# Mutational analysis of a minibinder against ribonuclease VapC

The target is the bacterial ribonuclease VapC: MAERRMAYLLDTHIWIWWMIGADPLRSSPARERIARAIDEESARVSVISVWEVGMLEAHKRISLTVDVETWTRQALSSPGLSLAPLTPDIALASSRLPGEIHGDPADRMLIATARSLGATLVTRDRRILEYSQAGHVTTLAV

The starting binder has the sequence: ARAELIRILRQFYLRLQLRFRGDDPNPPNPNGPRDRRRDFRNFEREVREFLDRLDRRERREGIRIYREFIRIFRQDPRGLDAFLERYAR

This is the structural model for those sequences.
């Protein structure tokens, strides 16, 4: 049996911050672990995060000087990051998460994805971090 | 060496294109032209430090790639997408 590789799933804001080199991530102790995951090709980003970027742009929470498809394609072209699949099993699991977690569909999908991959979910979302205290998902706080 | 330089250039390109709305509690990019100039200076420093770590042959190629990136950036930044695609491998 091949040795299981440690995987890191970036939540949407962490992914954006990584892609643009943002200061909040640059100053975080987690930065070095994310960089190592990139070097080891164990960093993942979910299709849900692509959807979230599209929604942020559509609702004018961000603005882009190129179309969102172009920005996203370039962001996904970075070596060391790969898309995590969103399978029917993961989608169904997101509605059946153990414990108490808020109903935000994107967060539930990310948690379910991380659980399916055995991955550490990289986030600064306080509610996700609180949920992780019960042990249902492993997190890395940014 | 080439791949790492392209990653630095892509990061700058992606940062240039994105603005958060002003009510974001932790915006990654500043809203004003002065902050853009600081971003460009930081980008230049990052590229220079990377190139300084390369041997003479790799540094010469890196400088050539960087100069073309800058030329396109100054003429029309929209051309940077095609530039980055040329070096994707």
């Amino acid at each position: 049996m091949a040795e299981r590789r440690m995987a890191y799933l970036l939540d949407t804001h962490i992914w954006i911050w990584w892609m643009i080199g943002a200061d909040p991530l640059r100053s975080s102790p987690a930065r070095e672990r994310i960089a190592r995951a990139i070097d080891e090709e164990s960093a993942r980003v979910s299709v849900i995060s692509v959807w979230e970027v599209g929604m942020l742009e559509a609702h004018k929470r961000i603005s882009l000087t190129v179309d969102v498809e172009t920005w996203t394609r370039q962001a996904l072209s970075s070596p060391g990051l790969s898309l995590a699949p969103l399978t029917p099993d993961i989608a169904l699991a997101s509605s059946r998460l153990p414990g108490e977690i808020h109903g935000d569909p994107a967060d539930r999908m990310l948690i379910a994805t991380a659980r399916s991959l055995g991955a550490t979910l990289v986030t600064r979302d306080r509610r996700i971090l609180e949920y992780s205290q019960a042990g249902h998902v492993t997190t890395l706080a940014v | 060496a080439r791949a790492e330089l392209i990653r630095i250039l892509r990061q700058f390109y992606l940062r240039l294109q994105l603005r958060f709305r002003g009510d974001d509690p932790n915006p990654p990019n500043p809203n004003g032209p002065r902050d853009r100039r600081r971003d460009f200076r930081n980008f230049e420093r990052e590229v220079r430090e990377f190139l300084d770590r390369l041997d003479r042959r790799e540094r010469r190629e890196g400088i050539r790639i960087y100069r073309e990136f800058i030329r396109i950036f100054r003429q029309d930044p929209r051309g940077l997408d095609a530039f980055l695609e040329r070096y994707a491998r």

All structures and changes in binding described here are computational predictions, unconfirmed by measurement.

(1) With R10Q/L14I, binding is expected to fall sharply relative to the baseline, the best design so far and here the starting one. In the binder's first helix, R10 originally rests against target S77, while L14 sits among target M19, W71, Q74 and A75. The mutant has no reliable modelled placement, so the loss cannot be traced to particular contacts.

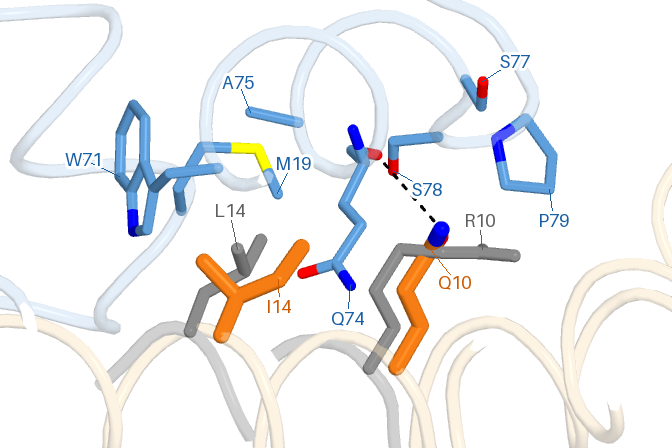
R10Q/L14I near target M19, W71, Q74, A75 and S77, with old side chains in gray, new ones in orange and target residues in blue. These views use one predicted model apiece and draw its polar contacts as dashes; the text follows the consensus of the predictions, so the two can differ.

(2) In the Q17N/L18I design, binding is predicted to be stronger, and this becomes the baseline. At the end of the first helix, the shorter N17 keeps the hydrogen bonds to target T65 and the contact with V66 but no longer reaches W71. In the adjoining strand, I18 meets target I62, L64 and W71, as leucine did. Isoleucine's β-branching favors strands and may help, although neither mutation is isolated and the contacts show no evident gain.

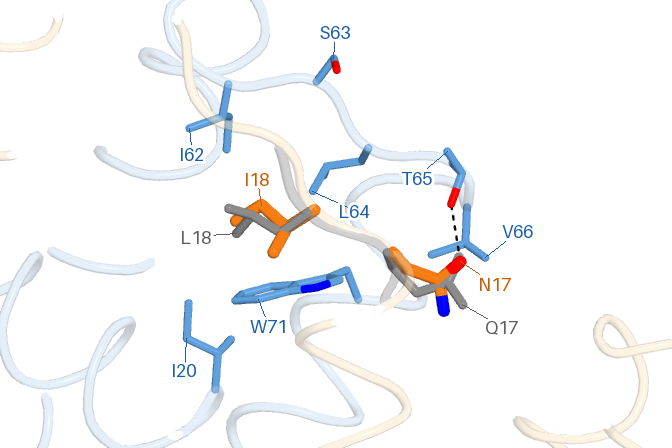
Q17N/L18I beside target I62, L64, T65, V66 and W71.

(3) For A3E/N26F/N42R, the prediction is essentially unchanged binding, so the baseline stands. Binder loop residue N26 only grazes target H13, whereas F26 lies against H13, I16, W17 and L56. R42, in the second helix, gains a salt bridge to target D23 but approaches the like-charged target R26, which may offset it. Binder position 3 remains outside the interface.

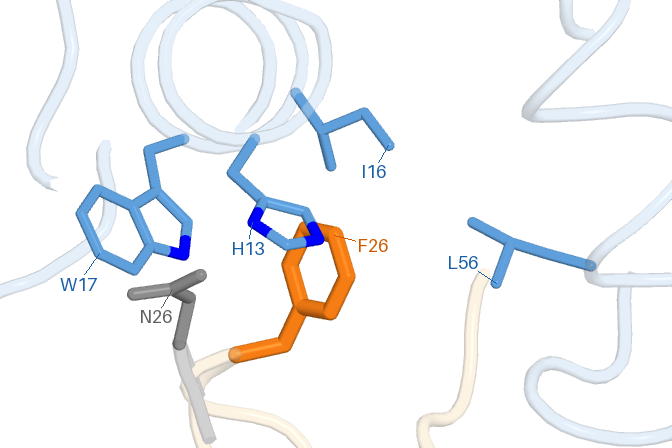
N26F with target H13, I16, W17 and L56, the old binder superimposed on the new pose.

(4) The predicted effect of N26F alone is neutral, and it is not retained. The ring covers target T12, H13, I16 and L56, and the neighboring binder P27 gains contact with target W17. A larger contact area in this loop does not by itself improve the design.

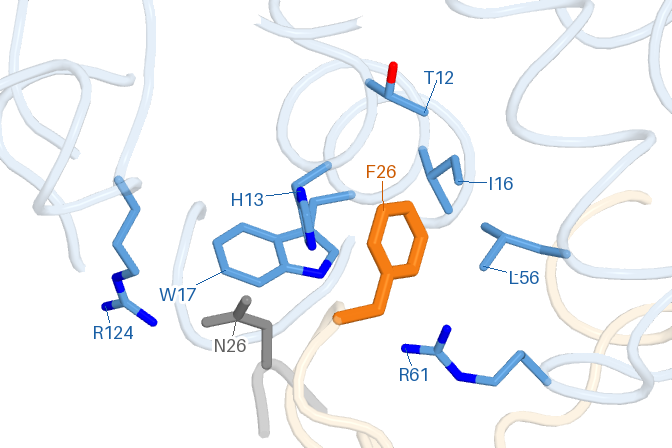
N26F near target T12, H13, I16 and L56.

(5) With A3E/F20Y/E85T, binding is expected to stay level with the baseline, which is kept. In the binder strand, F20 touches target I20 and I62; Y20 instead touches I16 and I62, while binder I18 picks up target I20. In the fourth helix, T85 preserves glutamate's hydrogen bond to target Q74 but gives up its salt bridge to R73. E3 again makes no lasting contact.

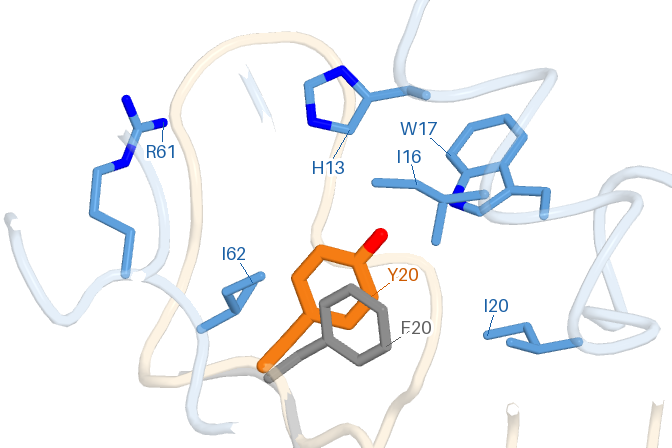
F20Y among target I16, I20 and I62.

(6) In the Q11I/N29R/R89N design, binding is predicted to be weaker, and the mutations are discarded. In the first helix, Q11 hydrogen-bonds to the backbone of target W18 and touches I20 and G21; isoleucine, lacking a polar group, keeps only the I20 contact. That loss plausibly outweighs the new salt bridge from binder loop residue R29 to target D23. The binder's terminal position 89 stays clear of the target.

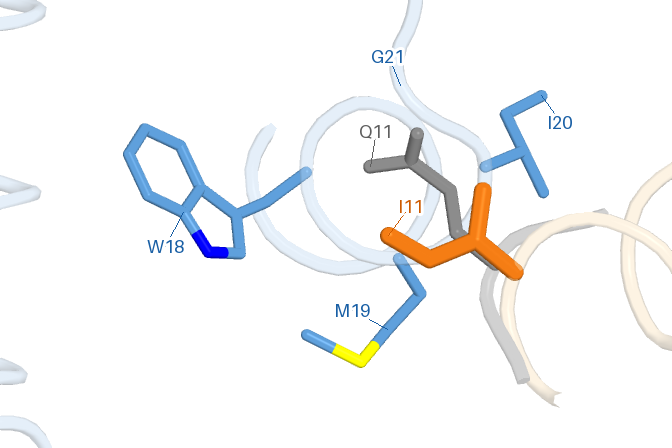
Q11I beside target W18, I20 and G21.

(7) The prediction for N26F/N42R is no appreciable change in binding, and the baseline remains. F26 lies on target H13, I16 and W17, and R42 again pairs with target D23 close to target R26. The result agrees with design 3, which also carried A3E.

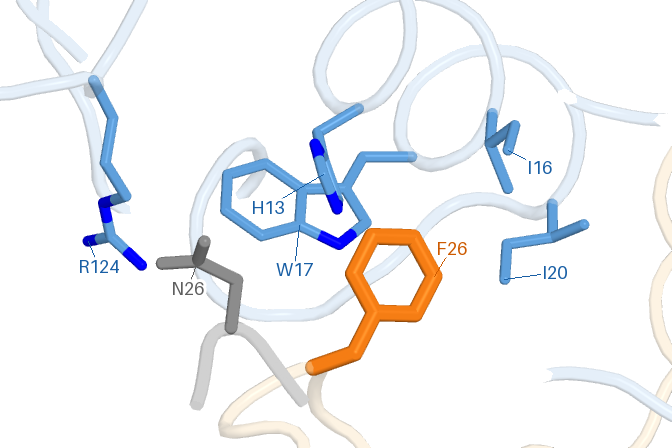
N26F near target H13, I16 and W17.

(8) The predicted effect of F20Y/R34A/E85T is favorable, making this the new baseline. The shifts seen in design 5 recur: Y20 meets target I16 and I62, binder I18 gains target I20, and T85 holds target Q74 without the salt bridge. The designs differ only in carrying R34A or A3E. Since neither binder position steadily touches the target, the contacts do not explain the different outcomes.

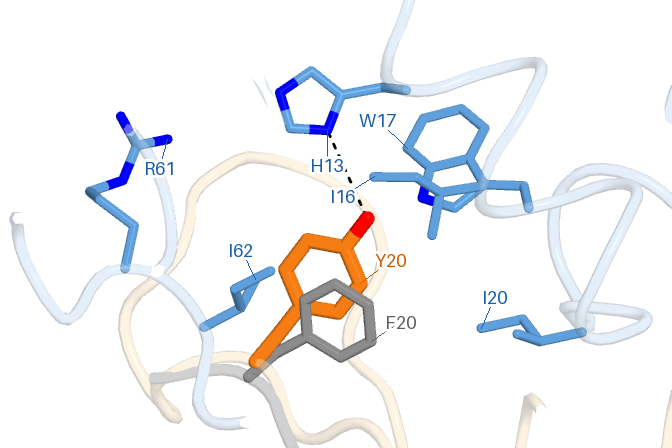
F20Y with target I16, I20 and I62.

(9) With L14D/L84Y, binding is expected to drop steeply, and the design is set aside without a dependable model of the complex. Aspartate would bring a charge against target M19, W71 and A75, a likely penalty in such nonpolar surroundings. The bulkier tyrosine may also disturb the fourth helix, where L84 rests on target Q74.

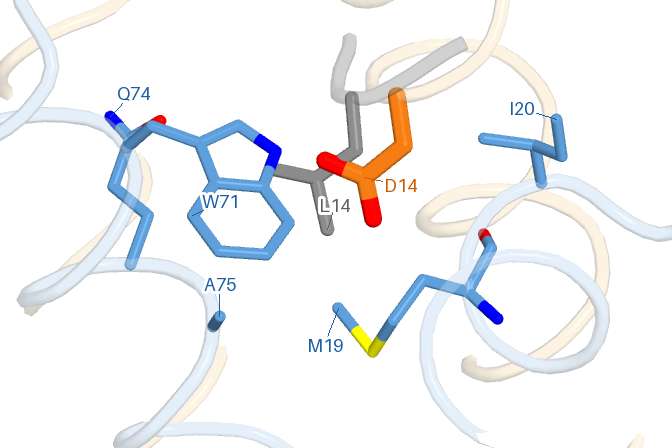
L14D at the site formed by target M19, W71, Q74 and A75.

(10) In the Y13S design, binding is predicted to be weaker, so tyrosine stays. Its ring extends from the first helix onto target Q74, a contact that serine does not maintain. Binder Y20 also loses target I16, and a new contact between binder N29 and target I20 appears not to compensate. This single mutation suggests that position 13 benefits from a large side chain.

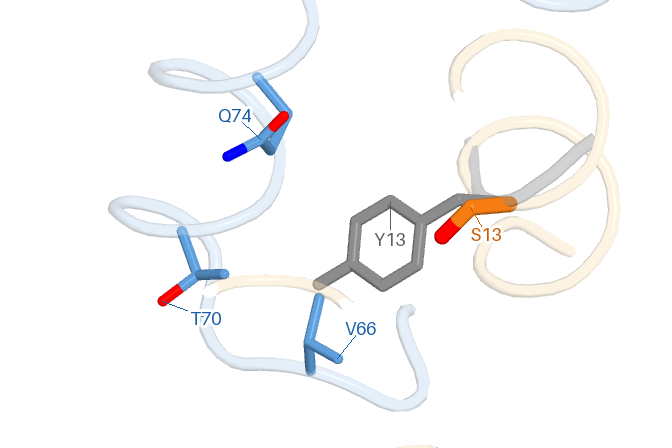
Y13S near target V66, T70 and Q74.

(11) For L14W/R21T, the prediction is much poorer binding, and neither mutation is kept. The binder cannot be placed with confidence. Tryptophan may be too large for leucine's site beside target W71, while threonine removes the long loop side chain that lay along target K60 and R61.

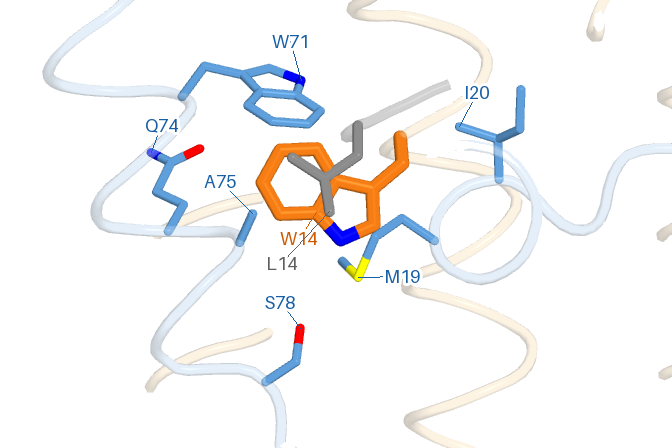
L14W at the site formed by target M19, W71, Q74 and A75.

(12) The predicted effect of I18M is neutral, and isoleucine is retained. Methionine keeps the strand's contacts with target I62, L64 and W71 and exchanges target I20 for I16, which binder Y20 no longer touches. This hydrophobic patch seems to accept more than one side-chain shape.

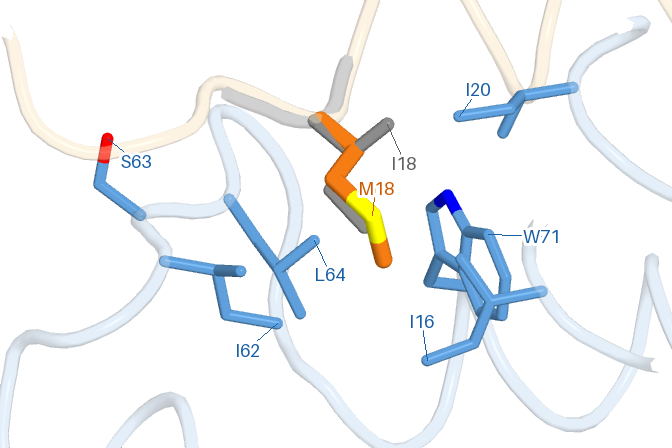
I18M among target I16, I20, I62, L64 and W71.

(13) With L14I/Y20I/N29I, binding is expected to decrease greatly, leaving the baseline in place. I14 has the same target partners as leucine, although β-branching is less suited to a helix. Isoleucine at binder position 20 keeps target I62 but loses I16, and binder I29 settles on target I20 as binder I18 leaves it. Poorer fit at position 14, loss of the ring at 20, or both could be responsible.

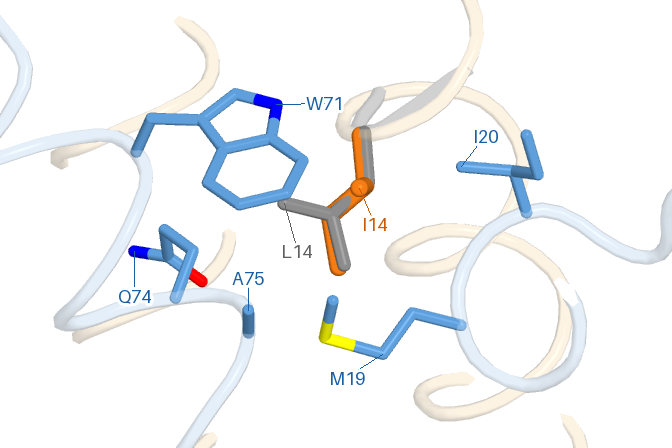
L14I among target M19, W71, Q74 and A75.

(14) In the N42R design, binding is predicted to be about as strong as in the baseline, and the mutation is dropped. Asparagine has no stable partner, whereas arginine bridges to target D23 while nearing target R26. As in designs 3 and 7, attraction and repulsion may roughly cancel.

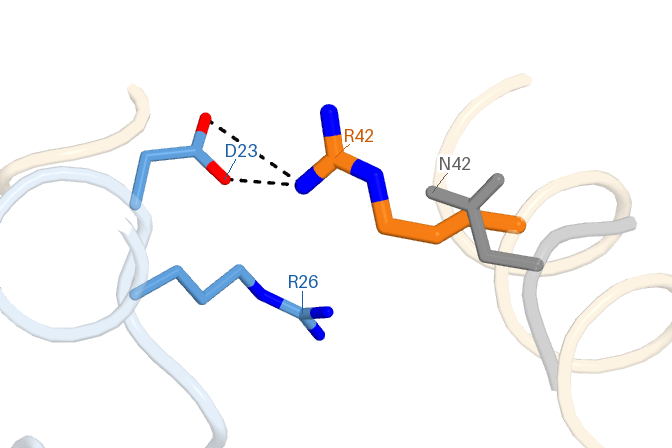
N42R beside target D23 and R26.

(15) The prediction for N26Y/N42T is little change in binding, so the baseline is kept. Here N26 hydrogen-bonds to target H13 and touches W17; tyrosine contacts both but forfeits the hydrogen bond. T42 only brushes target R26. Like phenylalanine, tyrosine offers no apparent advantage in this loop.

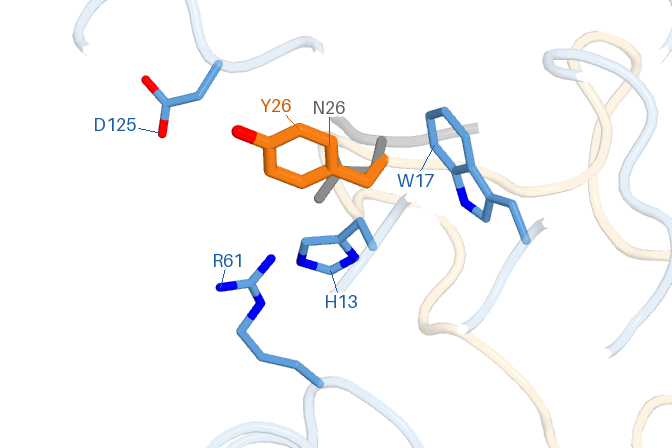
N26Y near target H13 and W17.

(16) The predicted effect of L14F/Y20I/A88G is strongly detrimental, and the design is not carried forward. F14 adds target I20 to leucine's partners, binder position 20 again loses target I16, and G88, in the fourth helix, skims target P79. Binder R10, I18 and L84 lose their respective contacts with target S77, I20 and Q74. These scattered losses suggest that the binder seats differently, perhaps to accommodate the ring at 14.

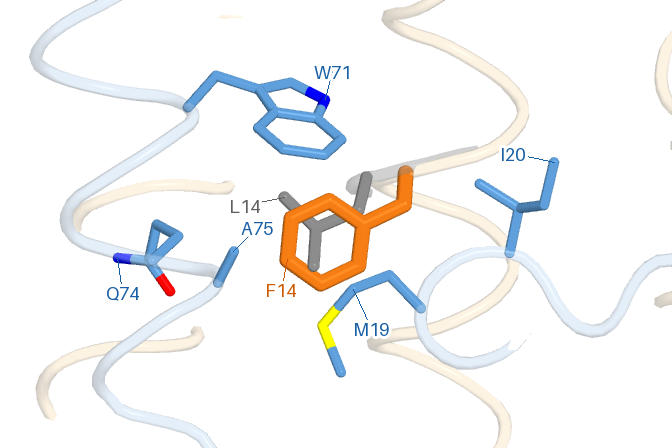
L14F among target M19, I20, W71, Q74 and A75.

(17) With R7M/L14M, binding is expected to fall far below the baseline, which stands. M7, in the first helix, goes from no lasting contact to a faint one with target S78. M14 keeps all of leucine's partners, and only the contact between binder Y20 and target I16 is lost. The contacts hardly explain so large a decline, though flexible methionine may fill the site less well than leucine.

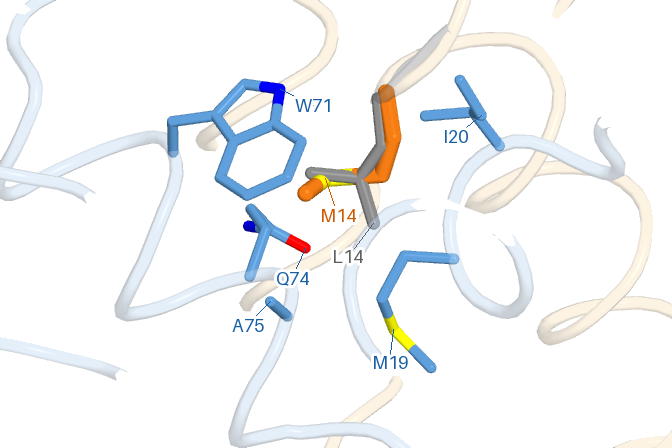
L14M among target M19, W71, Q74 and A75.

(18) In the L14F/R15K/Y20R design, binding is predicted to be much weaker, and all three mutations are discarded. No trustworthy pose emerges. Besides enlarging position 14, the design replaces R15, which hydrogen-bonds from the first helix to the backbone of target I20 and G21. It also puts a charge where Y20 meets the nonpolar target I16 and I62. Any of these changes could contribute.

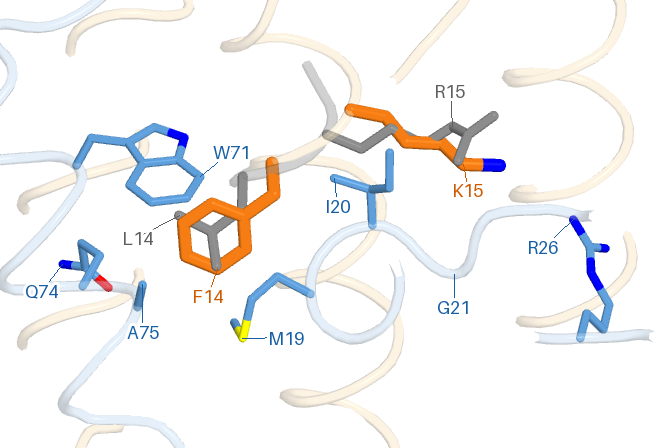
L14F/R15K near target M19, I20, G21, R26 and W71.

(19) For P27N, the prediction is enhanced binding, and the mutation is adopted. Proline touches target W17 and P24, whereas asparagine has no steady partner. Its neighbors gain instead: binder Y20 reaches target H13, the N26 backbone hydrogen-bonds to target W17, and P28 meets target A22. Removing proline's backbone constraint probably lets the loop settle more closely on the target.

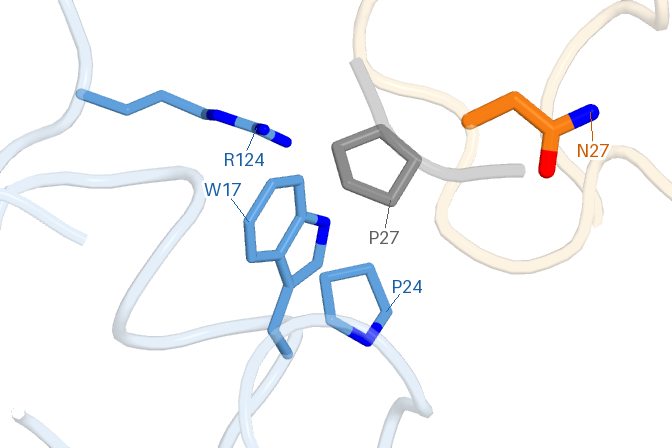
P27N near target W17 and P24.

The best design overall is design 19, which carries Q17N/L18I/F20Y/P27N/R34A/E85T and is predicted to bind far better than the starting binder, with a confidently modelled interface.

Its sequence is: ARAELIRILRQFYLRLNIRYRGDDPNNPNPNGPADRRRDFRNFEREVREFLDRLDRRERREGIRIYREFIRIFRQDPRGLDAFLTRYAR

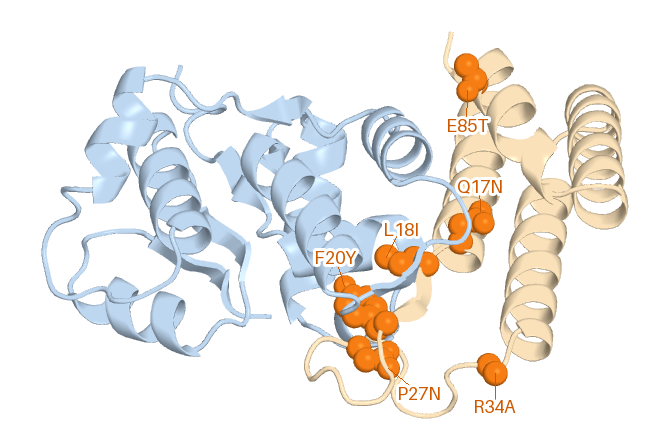
The final complex, with the target in pale blue, the binder in pale orange and side chains that differ from the start as orange spheres.

Against VapC, the predictions favor leucine at binder position 14, set among target M19, W71, Q74 and A75. Every design replacing it fares far worse, although each also carries other mutations. Around it, the first helix is best served by a large side chain such as Y13 over target Q74, and by polar residues able to reach the target backbone: Q11 and R15 near I20 and G21, and N17 at T65.

The binder strand and the adjoining loop pair with the backbone of target S63 and R61 through R19 and R21. The predictions favor a nonpolar residue at 18, isoleucine or methionine, against target I62, L64 and W71, and an aromatic ring at 20 against I16 and I62. The following loop does better with asparagine than proline at 27. In the fourth helix, D81 pairs with target R73 and joins L84 and T85 around Q74, while a salt bridge from 85 appears dispensable.

The predictions argue against altering position 14, shrinking 13, and probably removing the polar group at 11 or the ring at 20. Aromatic residues at 26 and arginine at 42 add contacts but bring no expected gain in binding.